The nanobody covered a surface of a bacterial thioesterase domain-containing protein made up of the N-terminal tail, the helix after it, and a cluster of loops that included the C-terminal end.

Target sequence: MSQLTVEELQQLLREQFSQCDVVLEKIGLRWARVRVPIKEQHLRPGGTVSGPTMMTLADTATYLAILAEIGPVVLAVTTNLTINFMRKPASNRDVIGEAQLLKLGRRLAVAEVRIYSEGESGLVAHATCTYSIPPH

Starting nanobody sequence: QVQLQESGGGLVQAGGSLRLSCAASERLGDDWAGGWYRQAPGKEREFVATIFPGDRTIYADSVKGRFTISRDNAKNTVYLQMNSLKPEDTAVYYCAAWVREDYYTRKYWGQGTQVTVSS

Computed backbone of the complex, before any changes:
Amino acid sequence: MSQLTVEELQQLLREQFSQCDVVLEKIGLRWARVRVPIKEQHLRPGGTVSGPTMMTLADTATYLAILAEIGPVVLAVTTNLTINFMRKPASNRDVIGEAQLLKLGRRLAVAEVRIYSEGESGLVAHATCTYSIPPH
Amino acid sequence: QVQLQESGGGLVQAGGSLRLSCAASERLGDDWAGGWYRQAPGKEREFVATIFPGDRTIYADSVKGRFTISRDNAKNTVYLQMNSLKPEDTAVYYCAAWVREDYYTRKYWGQGTQVTVSS
């Protein structure tokens, strides 16, 4: 039971994160799927998707999953992001992230984010993201 | 229990304007958000506009530039100014409010008000 629709969250990304190329595809129960359509700016020398691109993807996916659950009146902020780069991402495919909230409590939200190249089955990265939820 | 009451709907010619109001039955506090949705016959309810705490706003692409959401904290009221109305805007308009309760948010709905835009 999402507090906000996919369209609302997409408009929020466009308005509040104008430098962020992350696109929201789907919201589920404590879960979000996002994509970065890969452009030259996302590539490092050698032509593979950069670490910072994947870190932004993970953080954004987590934020959207949290906001969909707790609504537009809470200002959650990232307090930790840990990422393991496990496999070279494809240079010619979009990057997909799926955030799953592992904990959504009064003060703390924790997600794991699985990151992979579109159309490929193996993970290119795995992240854990922690958000602080301010007291009311 | 918060109750929301819409007003301001009605019949208007294409190109015209209407202003919808949605008043809450009690104080909503400092940290609340307001929104408008609409539902045309045979269609699913769709997002129109949302105003967040701090008065940041978002709009559906179909209404951006024509509709303006605003609010008055002192009156616990959210508004929708609808300009350049089109027949496609014909729908029942529902207001919503999100009120923070502890560490989760409660969403309230109004009863709806009919807006009809004639050609």

Nothing was measured in a lab: every structure was predicted, and every effect was judged by how the modelled interface scored. Residues are numbered sequentially along each chain, not by an antibody scheme.

## Mutant 1: position 33

Isoleucine in place of Ala33 was predicted to be very harmful. This CDR1 alanine had rested against the target's Pro72, and the mutant could not be placed reliably on the target. The branched side chain was probably too bulky.

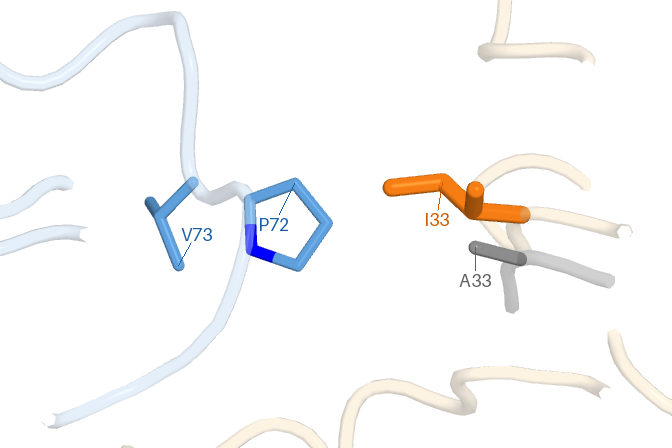
Isoleucine (orange) in place of Ala33 (gray), with the target's Pro72 and Val73 (blue). Throughout, dashed lines are the polar contacts of just the one model drawn; the description keeps to bonds found in a majority of the models.

## Mutant 2: positions 56, 58 and 105

With glutamine in place of Arg56, methionine in place of Ile58 and glycine in place of Thr105, predicted affinity was far lower. In CDR2, Arg56 had hydrogen-bonded to the target's Gln16 and Ile58 had lain along the same helix. In CDR3, Thr105 had bonded to the target's Gln3 and Ile70. No dependable complex emerged to show which change mattered.

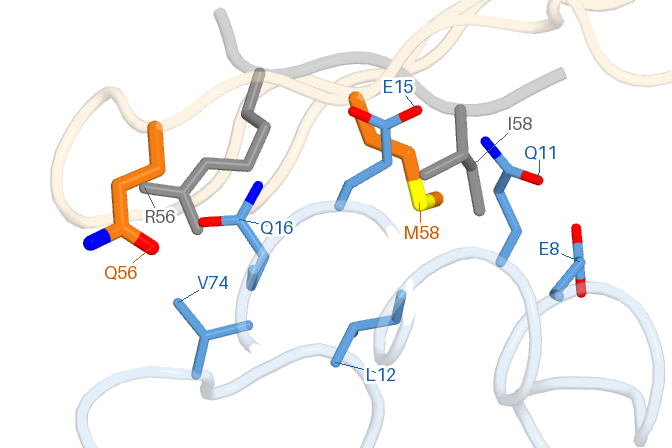
Methionine in place of Ile58 and glutamine in place of Arg56, with the target's Gln11, Glu15 and Gln16.

## Mutant 3: positions 50, 98 and 100

Tyrosine in place of Thr50, valine in place of Trp98 and serine in place of Arg100 were together strongly disfavored by the calculation. Thr50 had hydrogen-bonded to the target's Glu8, while Trp98 had covered its Gln3, Leu4 and Pro72, and Arg100 its Val73, Val74 and His136. The binding mode became uncertain, perhaps through lost packing or crowding by the tyrosine.

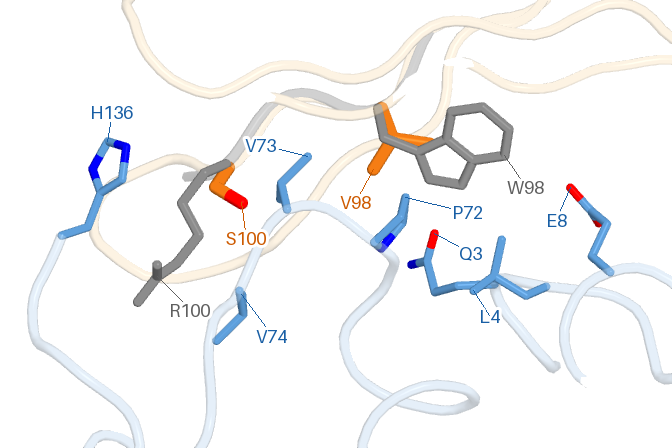
Valine in place of Trp98 and serine in place of Arg100, overlaid on the earlier pose, with the target's Gln3, Pro72 and His136.

## Mutant 4: positions 31, 105 and 107

Arginine in place of Asp31, alanine in place of Thr105 and arginine in place of Lys107 gave much higher predicted affinity. Ala105 sat against the target's Gly71, its backbone hydrogen-bonded to Gln3 and Ile70. Arg107 kept the lysine's bond to the target's Gln3 and added packing there, while Arg31 only grazed the surface. No single mutation could be credited, and all three were carried forward as the best design so far.

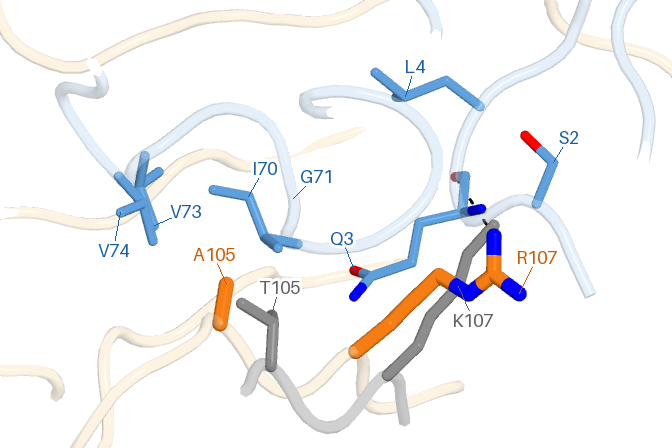
Alanine in place of Thr105 and arginine in place of Lys107, with the target's Gln3, Ile70 and Gly71.

## Mutant 5: position 105

Asparagine in place of Ala105 was inferior by the score. It still hydrogen-bonded to the target's Gln3 and Ile70, but the backbone-to-backbone pairing with Ile70 and the contact with Gly71 disappeared. The larger side chain may have held the main chains apart.

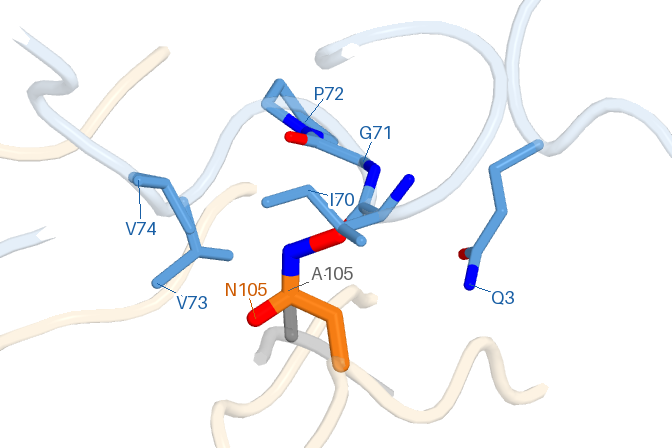
Asparagine in place of Ala105, with the target's Gln3, Ile70, Gly71 and Val73.

## Mutant 6: positions 101, 104 and 107

Combining glutamine in place of Glu101, threonine in place of Tyr104 and tyrosine in place of Arg107 was predicted to be highly deleterious. Glu101 had lacked a lasting contact, but Tyr104 had touched the target's Ile70 and bonded to its backbone at Leu104 and Gly105, and Arg107 had held its Gln3. Losing these anchors may explain why no convincing complex was found.

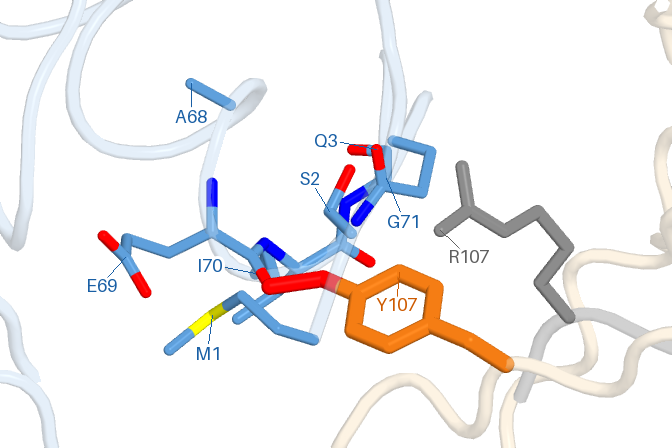
Tyrosine in place of the binder's Arg107, with the target's Ser2, Gln3 and Ile70.

## Mutant 7: position 105

Tryptophan in place of Ala105 sharply lowered predicted affinity. Alanine had fitted closely against the target's Ile70 and Gly71, where an indole ring presumably had no room, and the nanobody's placement became unreliable.

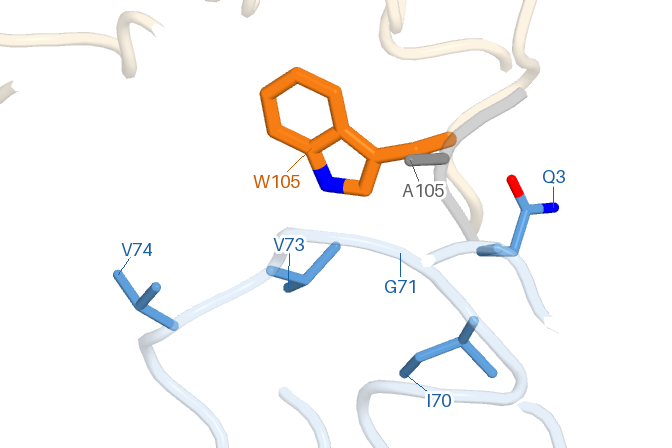
Tryptophan in place of Ala105, with the target's Gln3, Ile70 and Gly71.

## Mutant 8: positions 59, 101 and 104

Histidine in place of Tyr59, tyrosine in place of Glu101 and histidine in place of Tyr104 were jointly predicted to be harmful. Positions 59 and 101 stayed peripheral. His104 lost the tyrosine's contacts with the target's Ile70, Leu104 and Gly105, and the binder's Ala105 lost its backbone hydrogen bonds, suggesting that this stretch of CDR3 had loosened.

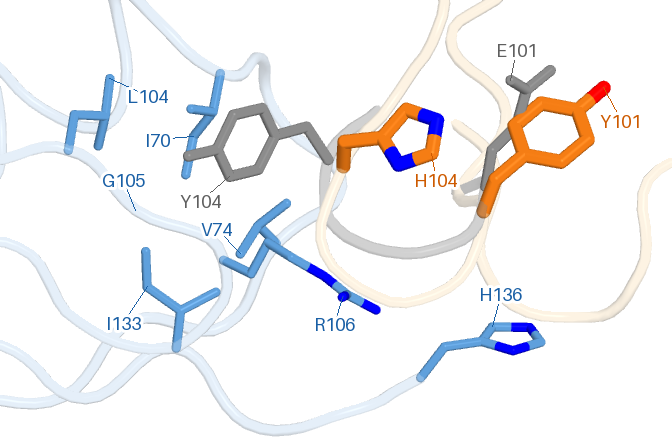
Histidine in place of Tyr104 and tyrosine in place of Glu101, with the target's Ile70, Leu104 and Gly105.

## Mutant 9: position 103

Phenylalanine in place of Tyr103 was disfavored by the calculation. The ring still lay against the target's Arg106, but without its hydroxyl it made no hydrogen bond there. A polar group on this ring therefore seemed useful.

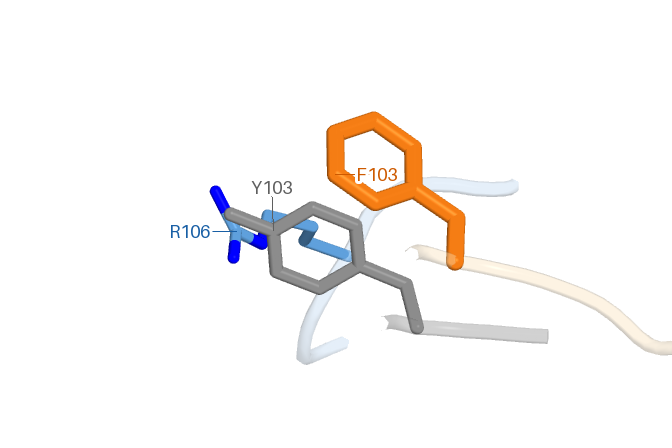
Phenylalanine in place of Tyr103, with the target's Arg106.

## Mutant 10: positions 57, 58 and 105

The mutant with lysine in place of Thr57, histidine in place of Ile58 and threonine in place of Ala105 was far inferior by the score. Thr57 had only brushed the target's helix, whereas Ile58 had covered its Glu8, Gln11, Leu12 and Glu15. A polar ring there, or a branched residue beside the target's Gly71, may have fitted badly, but the structure was too uncertain to tell.

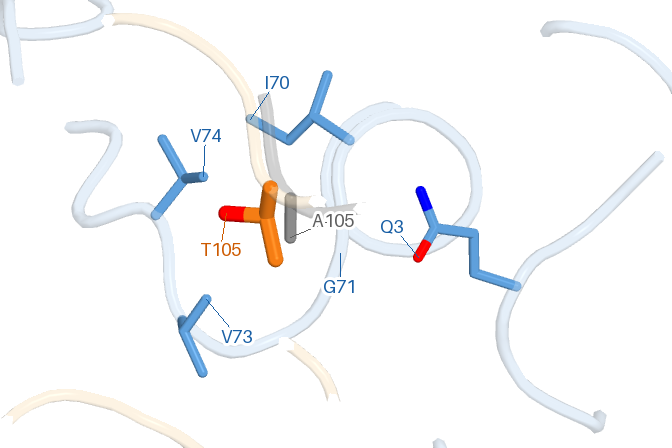
Threonine in place of Ala105, overlaid on the earlier pose, with the target's Ile70 and Gly71.

## Mutant 11: position 101

On its own, tyrosine in place of Glu101 lowered predicted affinity. Neither residue touched the target consistently, so direct contacts did not explain this. The effect may have been indirect, since the binder's Tyr104 lost its hold on the target's Ile70 and Leu104.

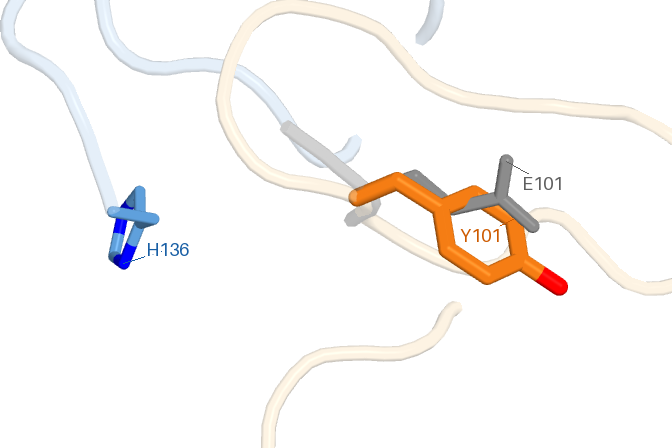
Tyrosine in place of Glu101, with the target's His136.

## Mutant 12: position 58

Valine in place of Ile58 was predicted to be beneficial. One carbon smaller, it no longer reached the target's Glu8 but still covered Gln11, Leu12 and Glu15. The nanobody may have settled differently: Arg31 gained a hydrogen bond to the target's Val73 backbone and Ala33 met its Pro72, although Tyr104 lost its bonds to the target's backbone. This became the best design so far.

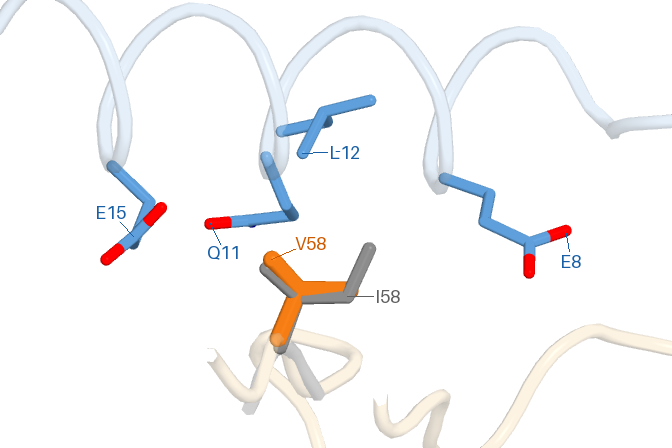
Valine in place of Ile58, with the target's Glu8, Gln11, Leu12 and Glu15.

## Mutant 13: position 103

Histidine in place of Tyr103 was predicted to be neutral and was not kept. In the best design so far, the tyrosine lay against the target's Leu104, Gly105, Arg106 and Ile133, without its earlier hydrogen bond. Histidine retained only the Gly105 and Arg106 contacts, which apparently sufficed for a polar ring.

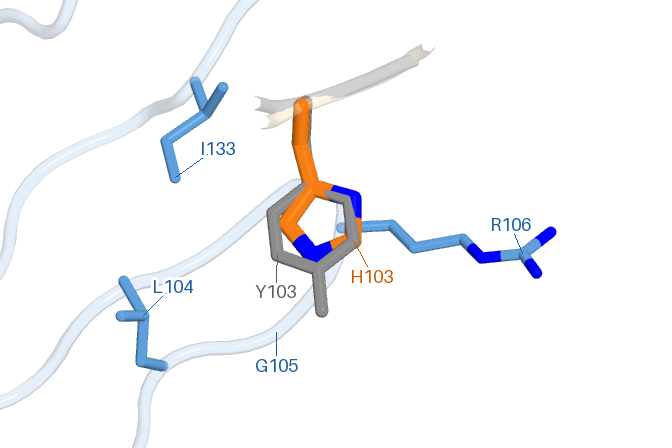
Histidine in place of Tyr103, with the target's Leu104, Gly105, Arg106 and Ile133.

## Mutant 14: positions 31, 33 and 104

With aspartate in place of Arg31, glutamate in place of Ala33 and leucine in place of Tyr104, predicted affinity was much lower. The old residues had contacted the target's Val73, Pro72 and Ile70, respectively. No trustworthy arrangement was found, possibly because two carboxylates suited this nonpolar patch poorly, though the leucine could also have contributed.

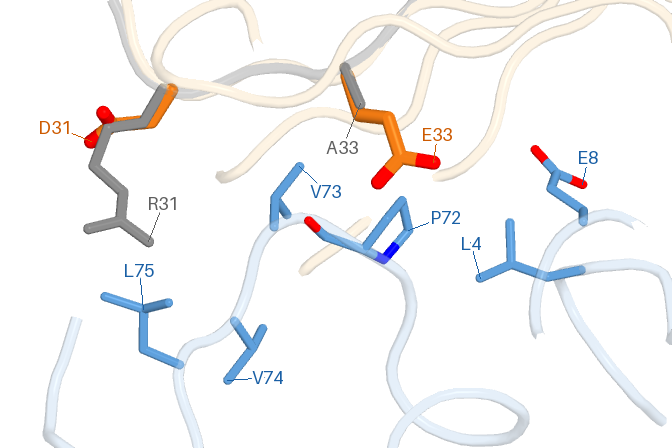
Glutamate in place of Ala33 and aspartate in place of Arg31, overlaid on the earlier pose, with the target's Pro72 and Val73.

## Mutant 15: positions 100, 104 and 105

Tyrosine in place of Arg100, arginine in place of Tyr104 and serine in place of Ala105 were together favored by the calculation. Tyr100 lay over the target's Val73, Val74 and His136. Arg104 kept contact with the target's Ile70 and restored hydrogen bonds to its Leu104 and Gly105 backbone. Ser105 preserved alanine's contacts, while its small hydroxyl bonded to the target's backbone at Ile70 and Val73. Any of these could have helped, and all three entered the best design so far.

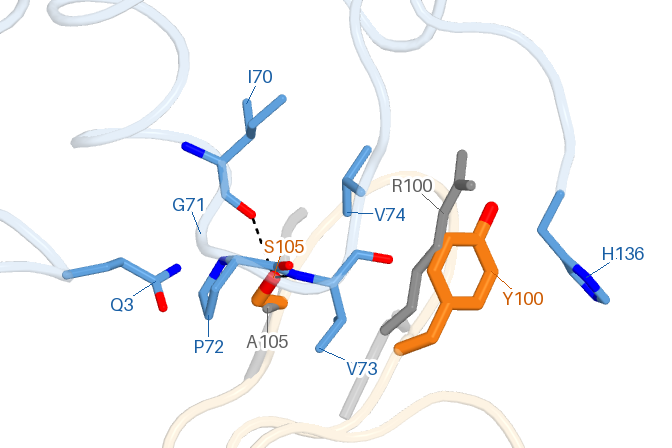
Serine in place of Ala105 and tyrosine in place of Arg100, with the target's Ile70, Val73 and His136.

## Mutant 16: position 105

Leucine in place of Ser105 was predicted to be strongly deleterious. It touched only the target's Gln3, giving up serine's contacts with Ile70, Gly71 and Val73. As with asparagine and tryptophan, excess size was the likely cause.

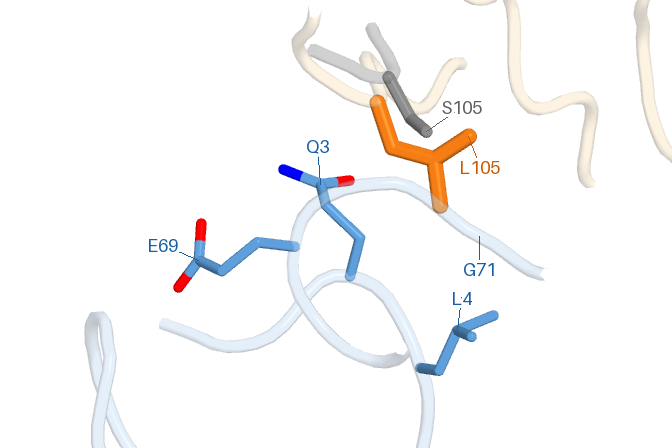
Leucine in place of Ser105, with the old binder overlaid on the new pose beside the target's Gln3 and Gly71.

## Mutant 17: position 58

Threonine in place of Val58 was inferior by the score. Similar in shape, it met the same target residues, Gln11, Leu12 and Glu15, while some framework contacts shifted. Trading a methyl for a hydroxyl beside the target's leucine probably cost hydrophobic contact.

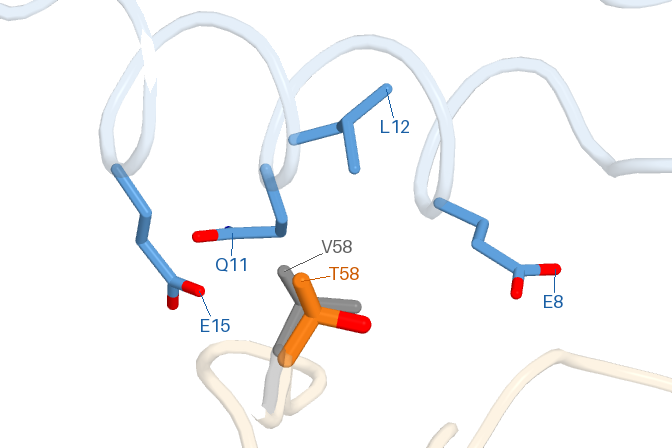
Threonine in place of Val58, with the target's Gln11, Leu12 and Glu15.

## The final design

Mutant 15 was the best overall, with a confidently modelled interface and far higher predicted affinity than the starting nanobody. It differed from the start by Arg31, Val58, Tyr100, Arg104, Ser105 and Arg107.

Final sequence: QVQLQESGGGLVQAGGSLRLSCAASERLGDRWAGGWYRQAPGKEREFVATIFPGDRTVYADSVKGRFTISRDNAKNTVYLQMNSLKPEDTAVYYCAAWVYEDYRSRRYWGQGTQVTVSS

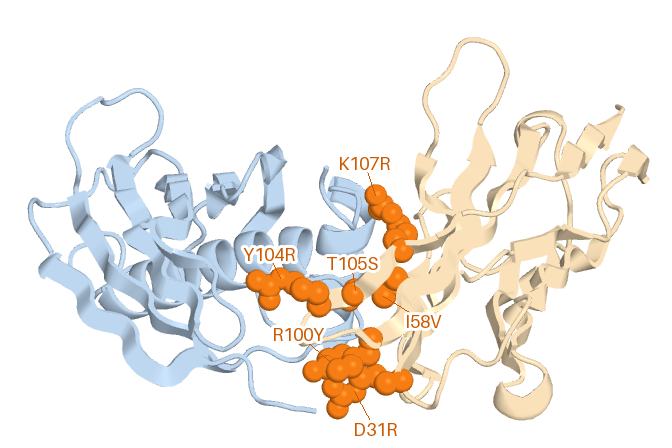
The final complex, with the target pale blue, the binder pale orange and side chains changed from the start as orange spheres.

## What this target wants

The predictions favored a CDR3 lying close against the target's backbone from Ile70 to Val73. Binder position 105 did best with serine or alanine, and position 103 with a polar ring beside the target's Arg106. Tyr100 on the target's nonpolar loop, and the binder's Arg104 and Arg107 donating hydrogen bonds to the target's backbone, were favored only in combinations, as was Arg31.

Along the target's helix, the predictions preferred a compact hydrophobic residue, valine, at binder position 58. Several original residues also carried the modelled interface, though none was tested alone: Tyr37 and Thr50 bonded to the target's Glu8, Asp61 paired with its Arg14, and the aromatic Phe52 and Trp98 met its Pro72.

The calculations argued against bulk at binder positions 33 and 105, threonine at 58, phenylalanine at 103, and tyrosine at 101, a position that mattered even without a steady contact.